# Substitutions in a minibinder against HypA

The target is hydrogenase maturation factor HypA from Planctomycetota.

Target sequence: MSIVEALIEQVEGEVARAGAAGKVTRLSLSIGRLSGVQPDSIRFAFELLSPGTLVENAALEIEEPPAVCVCAGCGARTELDDFCLECPSCGSRDISIQGGREMLLQTIDLDEE

Starting binder sequence: NNNDNDGLFKQLKLTIRVKAGGIRISITLERDPDDPDKLKLTLDITAKKKSDDPDDLRRILKEISKIVKKQIDIAKRIKAELTITIIIN

A model of the two together, with the target as the first chain:
């Protein structure tokens, strides 16, 4: 239960740090497709753990950015859902995998009314 | 201490948006990945006046002043560079 409990604690801490108050109406997260974390698991745990907290009625918005394979051999840019060792287009091993591993807390929307 | 780095979710750029009556407040905290002591705090305030009545404008400015003073105090406490933008429509 560590990921969503930690998320709720982070949200509470950041709201306090900003000097804000009120009920959270929306949280926006970015969970990369190569992060090893499934958004549906986050959504399930969030519904289970959010009652009694300041995020109890918050909408949870999760974007799932892919990784991009950038090939130095052919110049192709290929979106990935999984790790790769070779360019999907040409088979070159001279590749760079960019993005897709992030776990970001991006926005917290509050209603003071 | 950088307690934000202890969480599972990174917060290199976090925006907190507050809806308080007719005033919309956006507070963005940015951390420099190369310098954890370098913080930027951006305060954006948008308010919509209901009329050209000077009393309505004065009330809005009084509320904005309270918000700005609070964020100035926070920025001093955390040693952040503060940027403020205010739009009244």
């Amino acid at each position: 239960m560590s990921i969503v409990e930690a998320l709720i604690e982070q949200v509470e801490g950041e709201v306090a740090r900003a000097g804000a108050a009120g009920k959270v109406t929306r949280l926006s997260l970015s969970i990369g497709r190569l992060s090893g974390v499934q958004p549906d698991s986050i959504r399930f745990a969030f519904e289970l753990l959010s009652p009694g907290t300041l995020v109890e009625n918050a909408a949870l918005e999760i974007e799932e950015p892919p990784a991009v394979c950038v090939c130095a051999g052919c110049g192709a840019r290929t979106e990935l859902d999984d790790f790769c060792l070779e360019c999907p287009s040409c088979g070159s091993r001279d590749i760079s995998i960019q993005g897709g591993r992030e776990m970001l807390l991006q926005t917290i929307d509050l209603d003071e009314e | 201490n950088n307690n934000d780095n202890d969480g599972l979710f990174k917060q290199l750029k976090l925006t907190i948006r507050v809806k308080a009556g007719g005033i919309r407040i956006s507070i963005t905290l940015e951390r420099d990945p190369d310098d954890p002591d370098k913080l930027k705090l951006t305060l954006d305030i948008t308010a919509k006046k209901k009329s050209d009545d000077p009393d309505d404008l004065r009330r809005i400015l009084k509320e904005i002043s309270k918000i700005v003073k609070k964020q100035i105090d926070i920025a001093k406490r955390i040693k952040a560079e503060l940027t403020i933008t205010i739009i009244i429509n």

All structures and binding changes described here are computed predictions, not measurements.

## p.Leu14Gln

Does p.Leu14Gln, in the binder's first strand, improve binding?

Result: No, it is predicted to be roughly neutral. Binder Leu14 lies against target Glu14 and the strand from Leu105 to Ile108. Glutamine covers less of that strand but hydrogen-bonds to the backbone of target Gln106, which may compensate. The starting design stays.

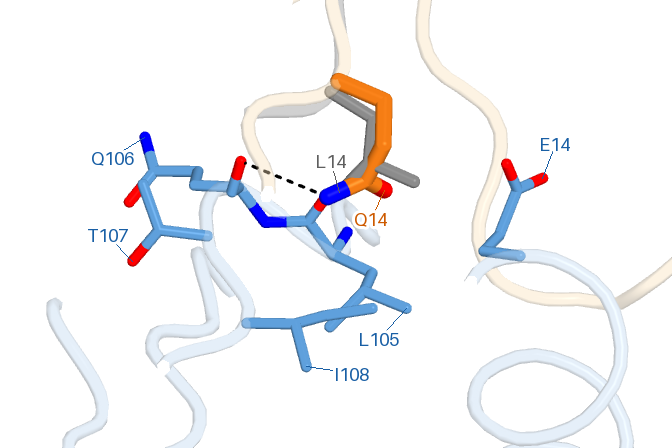
The p.Leu14Gln site, with the old side chain gray, the new one orange, and target Glu14 and Leu105 to Ile108 blue. Dashes in these pictures mark polar contacts in a single prediction; only those that persist from model to model count as bonds in the text.

## p.Asp4Pro and p.Lys19Gln

What is the effect of p.Asp4Pro with p.Lys19Gln?

Result: Neutral; predicted binding is essentially unaltered, and neither is kept. Pro4, in the binder's opening loop, only grazes target Gln10. Binder position 19 bonds to target Leu110 and Glu112 through its backbone, which glutamine also does.

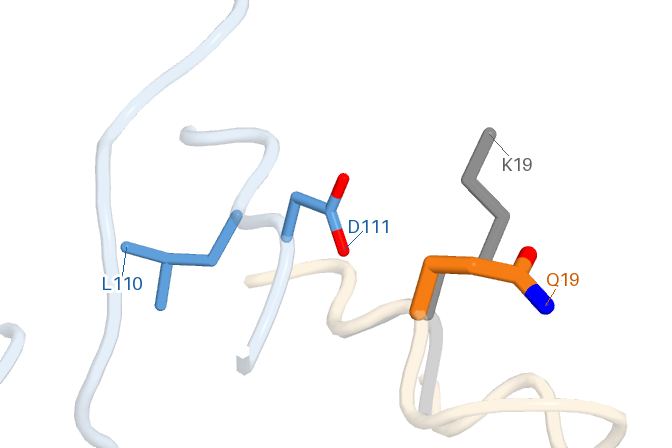
The p.Lys19Gln site beside target Leu110 and Asp111.

## p.Lys13Asn and p.Gln71Met

Is p.Lys13Asn with p.Gln71Met likely to improve, impair or maintain binding?

Result: It is predicted to impair binding greatly. Binder Lys13 only brushes the target strand, while Gln71, in the binder's helix, hydrogen-bonds to the backbone of target Ala18. Methionine's side chain cannot make that bond, but the variant has no reliable placement on the target, so the cause is unresolved.

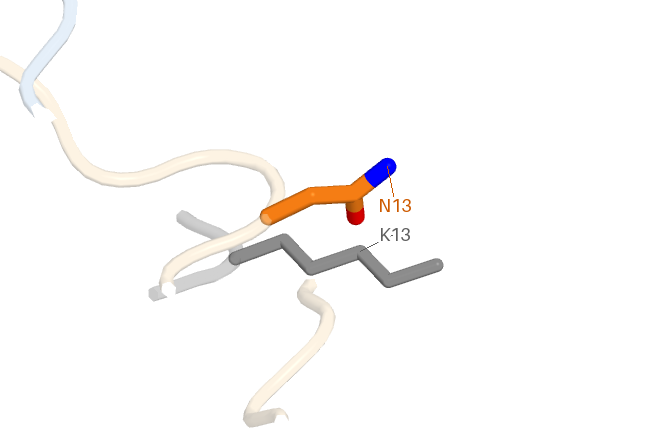
The p.Lys13Asn site, with no target residue near enough to show.

## p.Leu14Tyr and p.Ile74Glu

How would p.Leu14Tyr with p.Ile74Glu change the interaction?

Result: It would be expected to weaken it sharply. Tyrosine adds bulk at the interface, and glutamate puts a charge where the binder's helix meets nonpolar target Ala18. Either could be costly, and no dependable structure emerges to separate them.

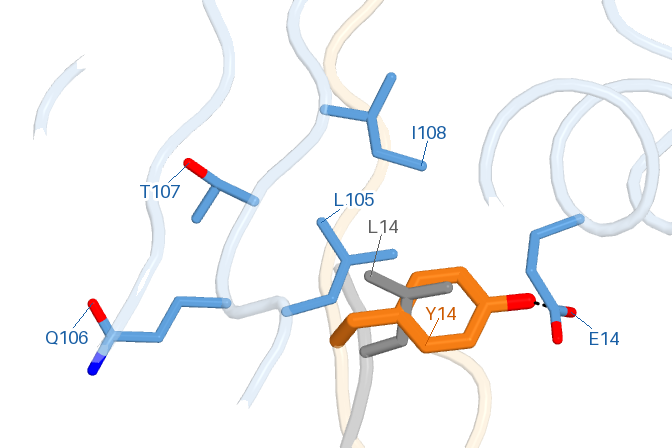
The p.Leu14Tyr site with target Glu14 and Leu105 to Ile108.

## p.Leu14Ile

Does p.Leu14Ile improve binding?

Result: No, it makes predicted binding worse. Isoleucine still reaches target Glu14, Leu105 and Ile108 but loses Gln106 and Thr107. It branches closer to the backbone than leucine, a shape that may fit less well.

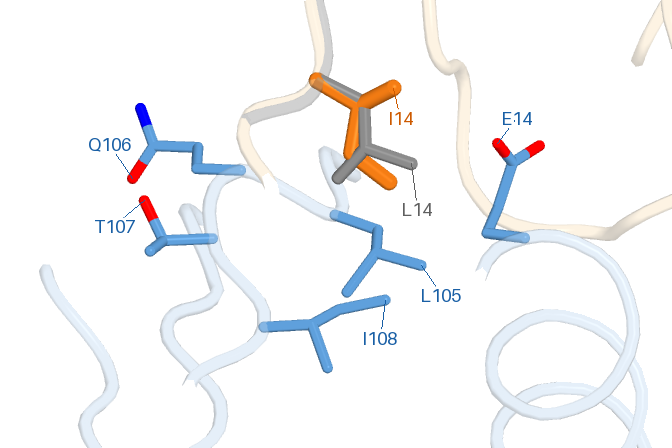
The p.Leu14Ile site with target Glu14 and Leu105 to Ile108.

## p.Leu14Phe

What effect does p.Leu14Phe have?

Result: Neutral; modelled binding is about the same, so leucine stays. The ring preserves leucine's contacts except target Thr107. Like glutamine, and unlike isoleucine, it still engages target Gln106, which may explain why both are tolerated.

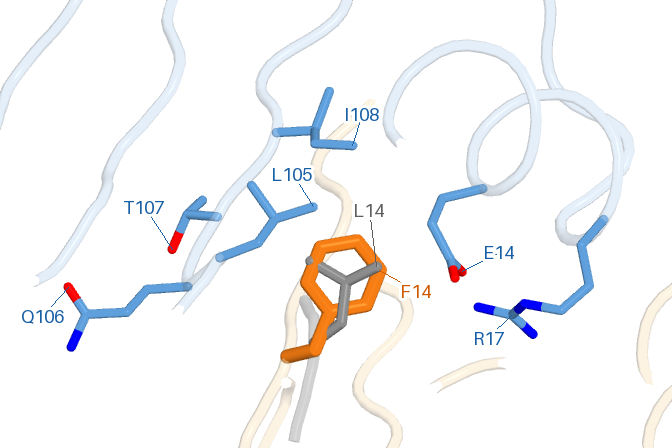
The p.Leu14Phe site with target Glu14, Arg17 and Leu105 to Ile108.

## p.Asp4Val and p.Leu14Glu

Should p.Asp4Val with p.Leu14Glu improve, impair or maintain binding?

Result: It likely impairs binding, by the prediction. Binder position 4 makes no lasting contact either way. The new glutamate forms a salt bridge with target Arg17, but leaves the target strand and sits near the like charge of target Glu14. Those costs plausibly dominate, though this substitution is not tested alone.

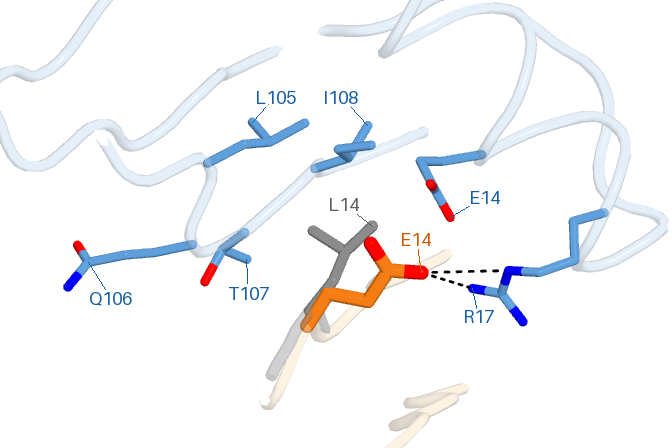
The p.Leu14Glu site with target Glu14, Arg17 and Leu105 to Ile108.

## p.Lys70Arg

How would p.Lys70Arg, in the binder's helix, change the interaction?

Result: Little change is predicted. Arginine still rests on target Gly19 but loses lysine's hydrogen bond to that residue's backbone, suggesting the bond matters little. Lysine stays.

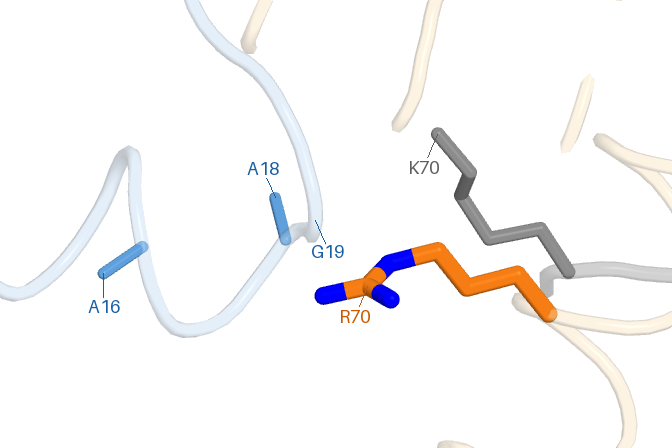
The p.Lys70Arg site near target Ala16, Ala18 and Gly19.

## p.Thr15Leu and p.Lys19Met

Does p.Thr15Leu with p.Lys19Met improve binding?

Result: No, computed binding worsens. Both strand positions keep their backbone bonds to the target. Binder Leu15 gains contact with target Thr107, while binder Ile16 loses target Glu14. These small shifts do not clearly explain the decline.

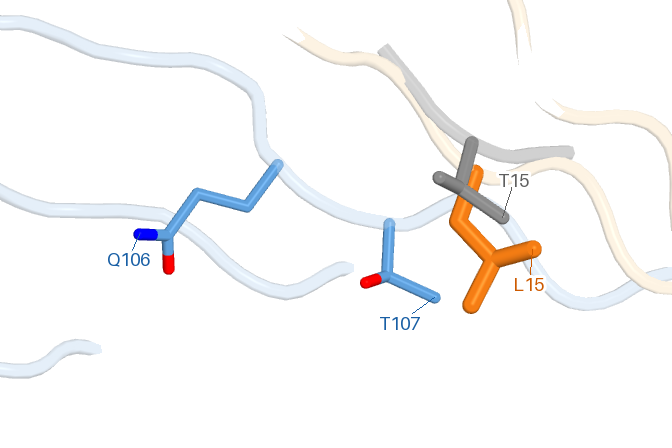
The p.Thr15Leu site beside target Gln106 and Thr107.

## p.Ile27Phe

What is the effect of p.Ile27Phe, in the binder's second strand?

Result: Unfavourable; predicted binding suffers. Isoleucine sits against target Ala18, whereas phenylalanine hardly reaches it, and binder Leu14 loses target Gln106. The larger ring may not fit this spot.

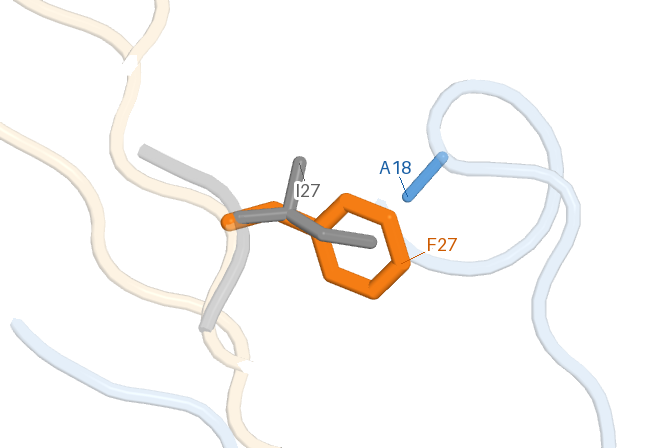
The p.Ile27Phe site beside target Ala18.

## p.Gln11Asn

Is p.Gln11Asn, in the binder's opening loop, likely to improve, impair or maintain binding?

Result: It is predicted to improve binding, and this becomes the best design so far. Glutamine leans on target Glu14 and Leu105; the shorter asparagine instead hydrogen-bonds to that glutamate. Binder Arg31 also gains a salt bridge to it, and binder Lys10 meets target Leu104. Better polar pairing around target Glu14 may account for the gain.

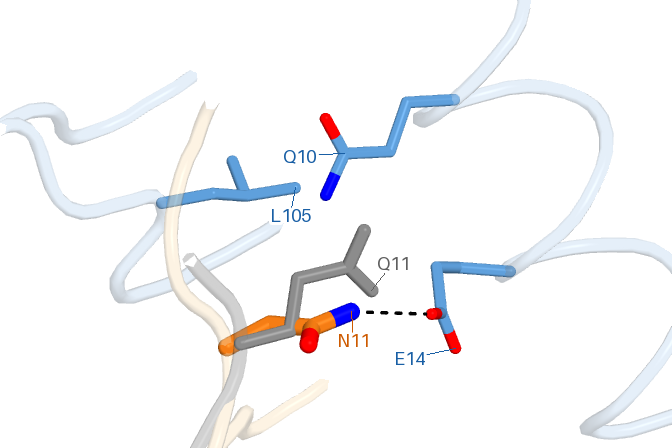
The p.Gln11Asn site with target Gln10, Glu14 and Leu105.

## p.Ile16Leu and p.Arg31Gly

How would adding p.Ile16Leu and p.Arg31Gly change the interaction?

Result: It would weaken it greatly, according to the prediction. Binder Leu16 keeps target Ile108 but trades Glu14 for Val15, Ala18 and Leu110. Glycine at binder position 31 removes the salt bridge to target Glu14 and may loosen the second strand. Either substitution could be responsible.

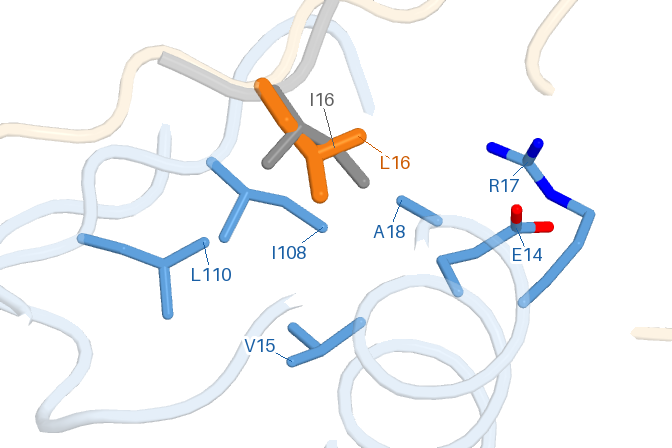
The p.Ile16Leu site with target Glu14, Val15, Ala18, Ile108 and Leu110.

## p.Gly7Ser and p.Lys10Gly

Does p.Gly7Ser with p.Lys10Gly improve binding?

Result: Yes, predicted binding improves, and both join p.Gln11Asn in the best design so far. In the binder's loop, Ser7 gains contact with target Gln10, and Leu8 with target Met103. Binder Gly10 gives up target Leu104 but retains backbone bonds to Met103 and Leu105. Serine's added contact or glycine's flexibility may help the loop settle; their contributions are not separated.

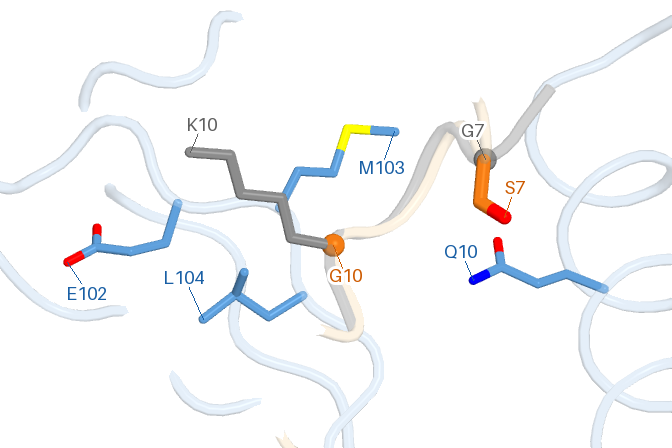
The p.Gly7Ser and p.Lys10Gly sites with target Gln10, Glu102, Met103 and Leu104.

## p.Thr15Ile

What effect does p.Thr15Ile have?

Result: Unfavourable; modelled binding suffers. Backbone bonds to target Gln106 and Ile108 persist. Isoleucine gains target Thr107 as binder Leu14 loses it, and binder Ile27 picks up target Ala18. The contacts give no clear cause, but this and the earlier leucine variant suggest that small, polar threonine suits the position.

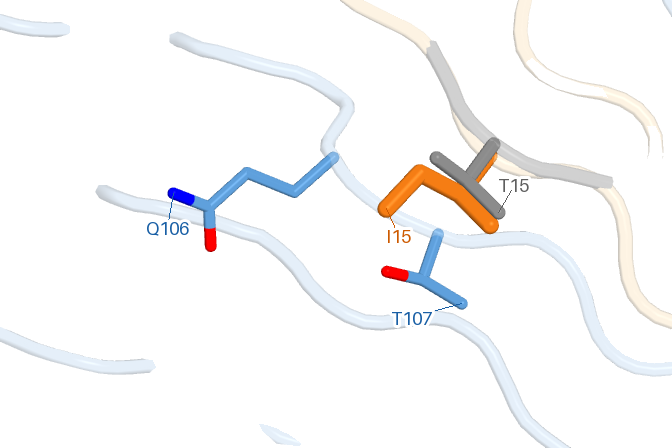
The p.Thr15Ile site beside target Gln106 and Thr107.

## p.Ile16Val and p.Arg31Ile

Should p.Ile16Val with p.Arg31Ile improve, impair or maintain binding?

Result: It is expected to impair binding severely. The smaller valine exchanges target Glu14 for Ala18, while binder Ala20 and Ile74 lose target Glu112 and Ala18, respectively. Binder Ile31 makes no stable contact. In the best design so far, binder Arg31 lies near positively charged target Arg17 and lacks its earlier salt bridge, so losing that bridge cannot explain this result.

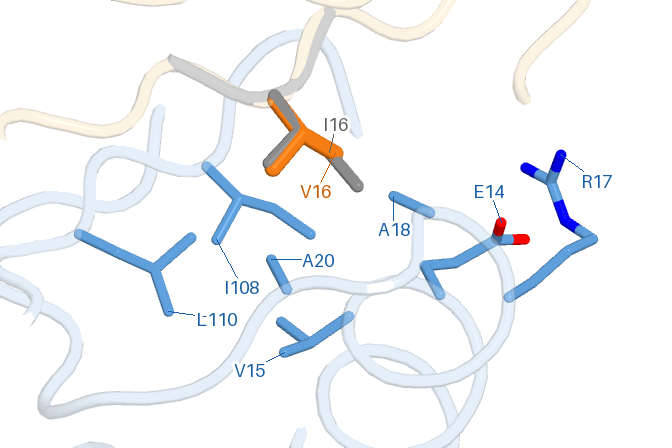
The p.Ile16Val site with target Glu14, Ala18, Ile108 and Leu110.

## p.Thr15Leu and p.Ile74Glu

How would p.Thr15Leu with p.Ile74Glu change the interaction?

Result: It is predicted to weaken it greatly. Binder Leu15 touches target Thr107, but binder Leu14 loses that contact and binder Ile16 loses target Glu14. Binder Glu74 leaves target Ala18 and only skims Arg17 and Gly19. Both variants carrying p.Ile74Glu fare very poorly, suggesting that this charge is unwelcome, although neither isolates it.

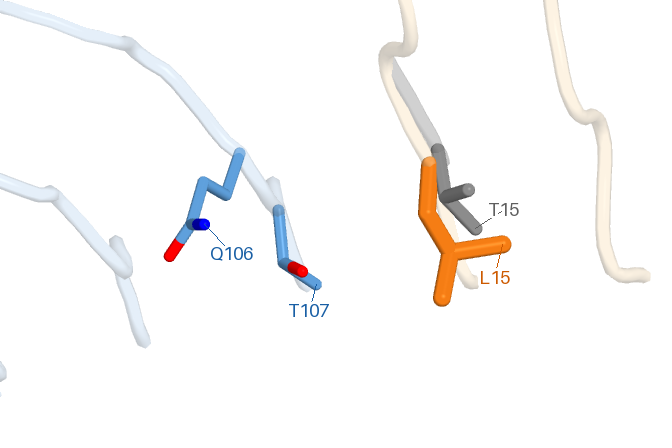
The p.Thr15Leu site with target Gln106 and Thr107.

## The final design

The best design overall carries p.Gly7Ser, p.Lys10Gly and p.Gln11Asn. It has a confidently modelled interface and is predicted to bind far better than the start.

Final sequence: NNNDNDSLFGNLKLTIRVKAGGIRISITLERDPDDPDKLKLTLDITAKKKSDDPDDLRRILKEISKIVKKQIDIAKRIKAELTITIIIN

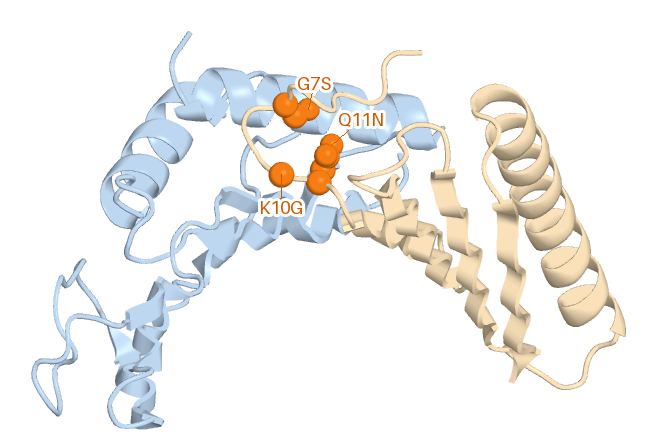
The final complex, with the target pale blue, the binder pale orange and substituted side chains as orange spheres.

## What this target wants from a binder

The predictions favour a binder whose backbone pairs with target Met103 to Glu112, here through binder positions 10, 15, 17 and 19. Nonpolar binder side chains Leu8, Phe9, Leu14, Ile16 and Val18 cover the target's strand and neighbouring helix, while binder Arg17 forms a salt bridge with target Asp109.

The predicted gains lie in the binder's opening loop: Asn11 as a short polar partner for target Glu14, and the small residues Ser7 and Gly10 together. Binder position 14 accepts leucine, phenylalanine or glutamine, all of which reach target Gln106. Threonine is favoured at binder position 15, and isoleucine at 27 and 74, near target Ala18.

In the binder, the predictions disfavour isoleucine at 14, larger nonpolar residues at 15 and phenylalanine at 27. Less certainly, because the evidence comes from paired substitutions, they also argue against glutamate at 14 or 74, tyrosine at 14, and replacing Ile16 together with Arg31, or Lys13 together with Gln71.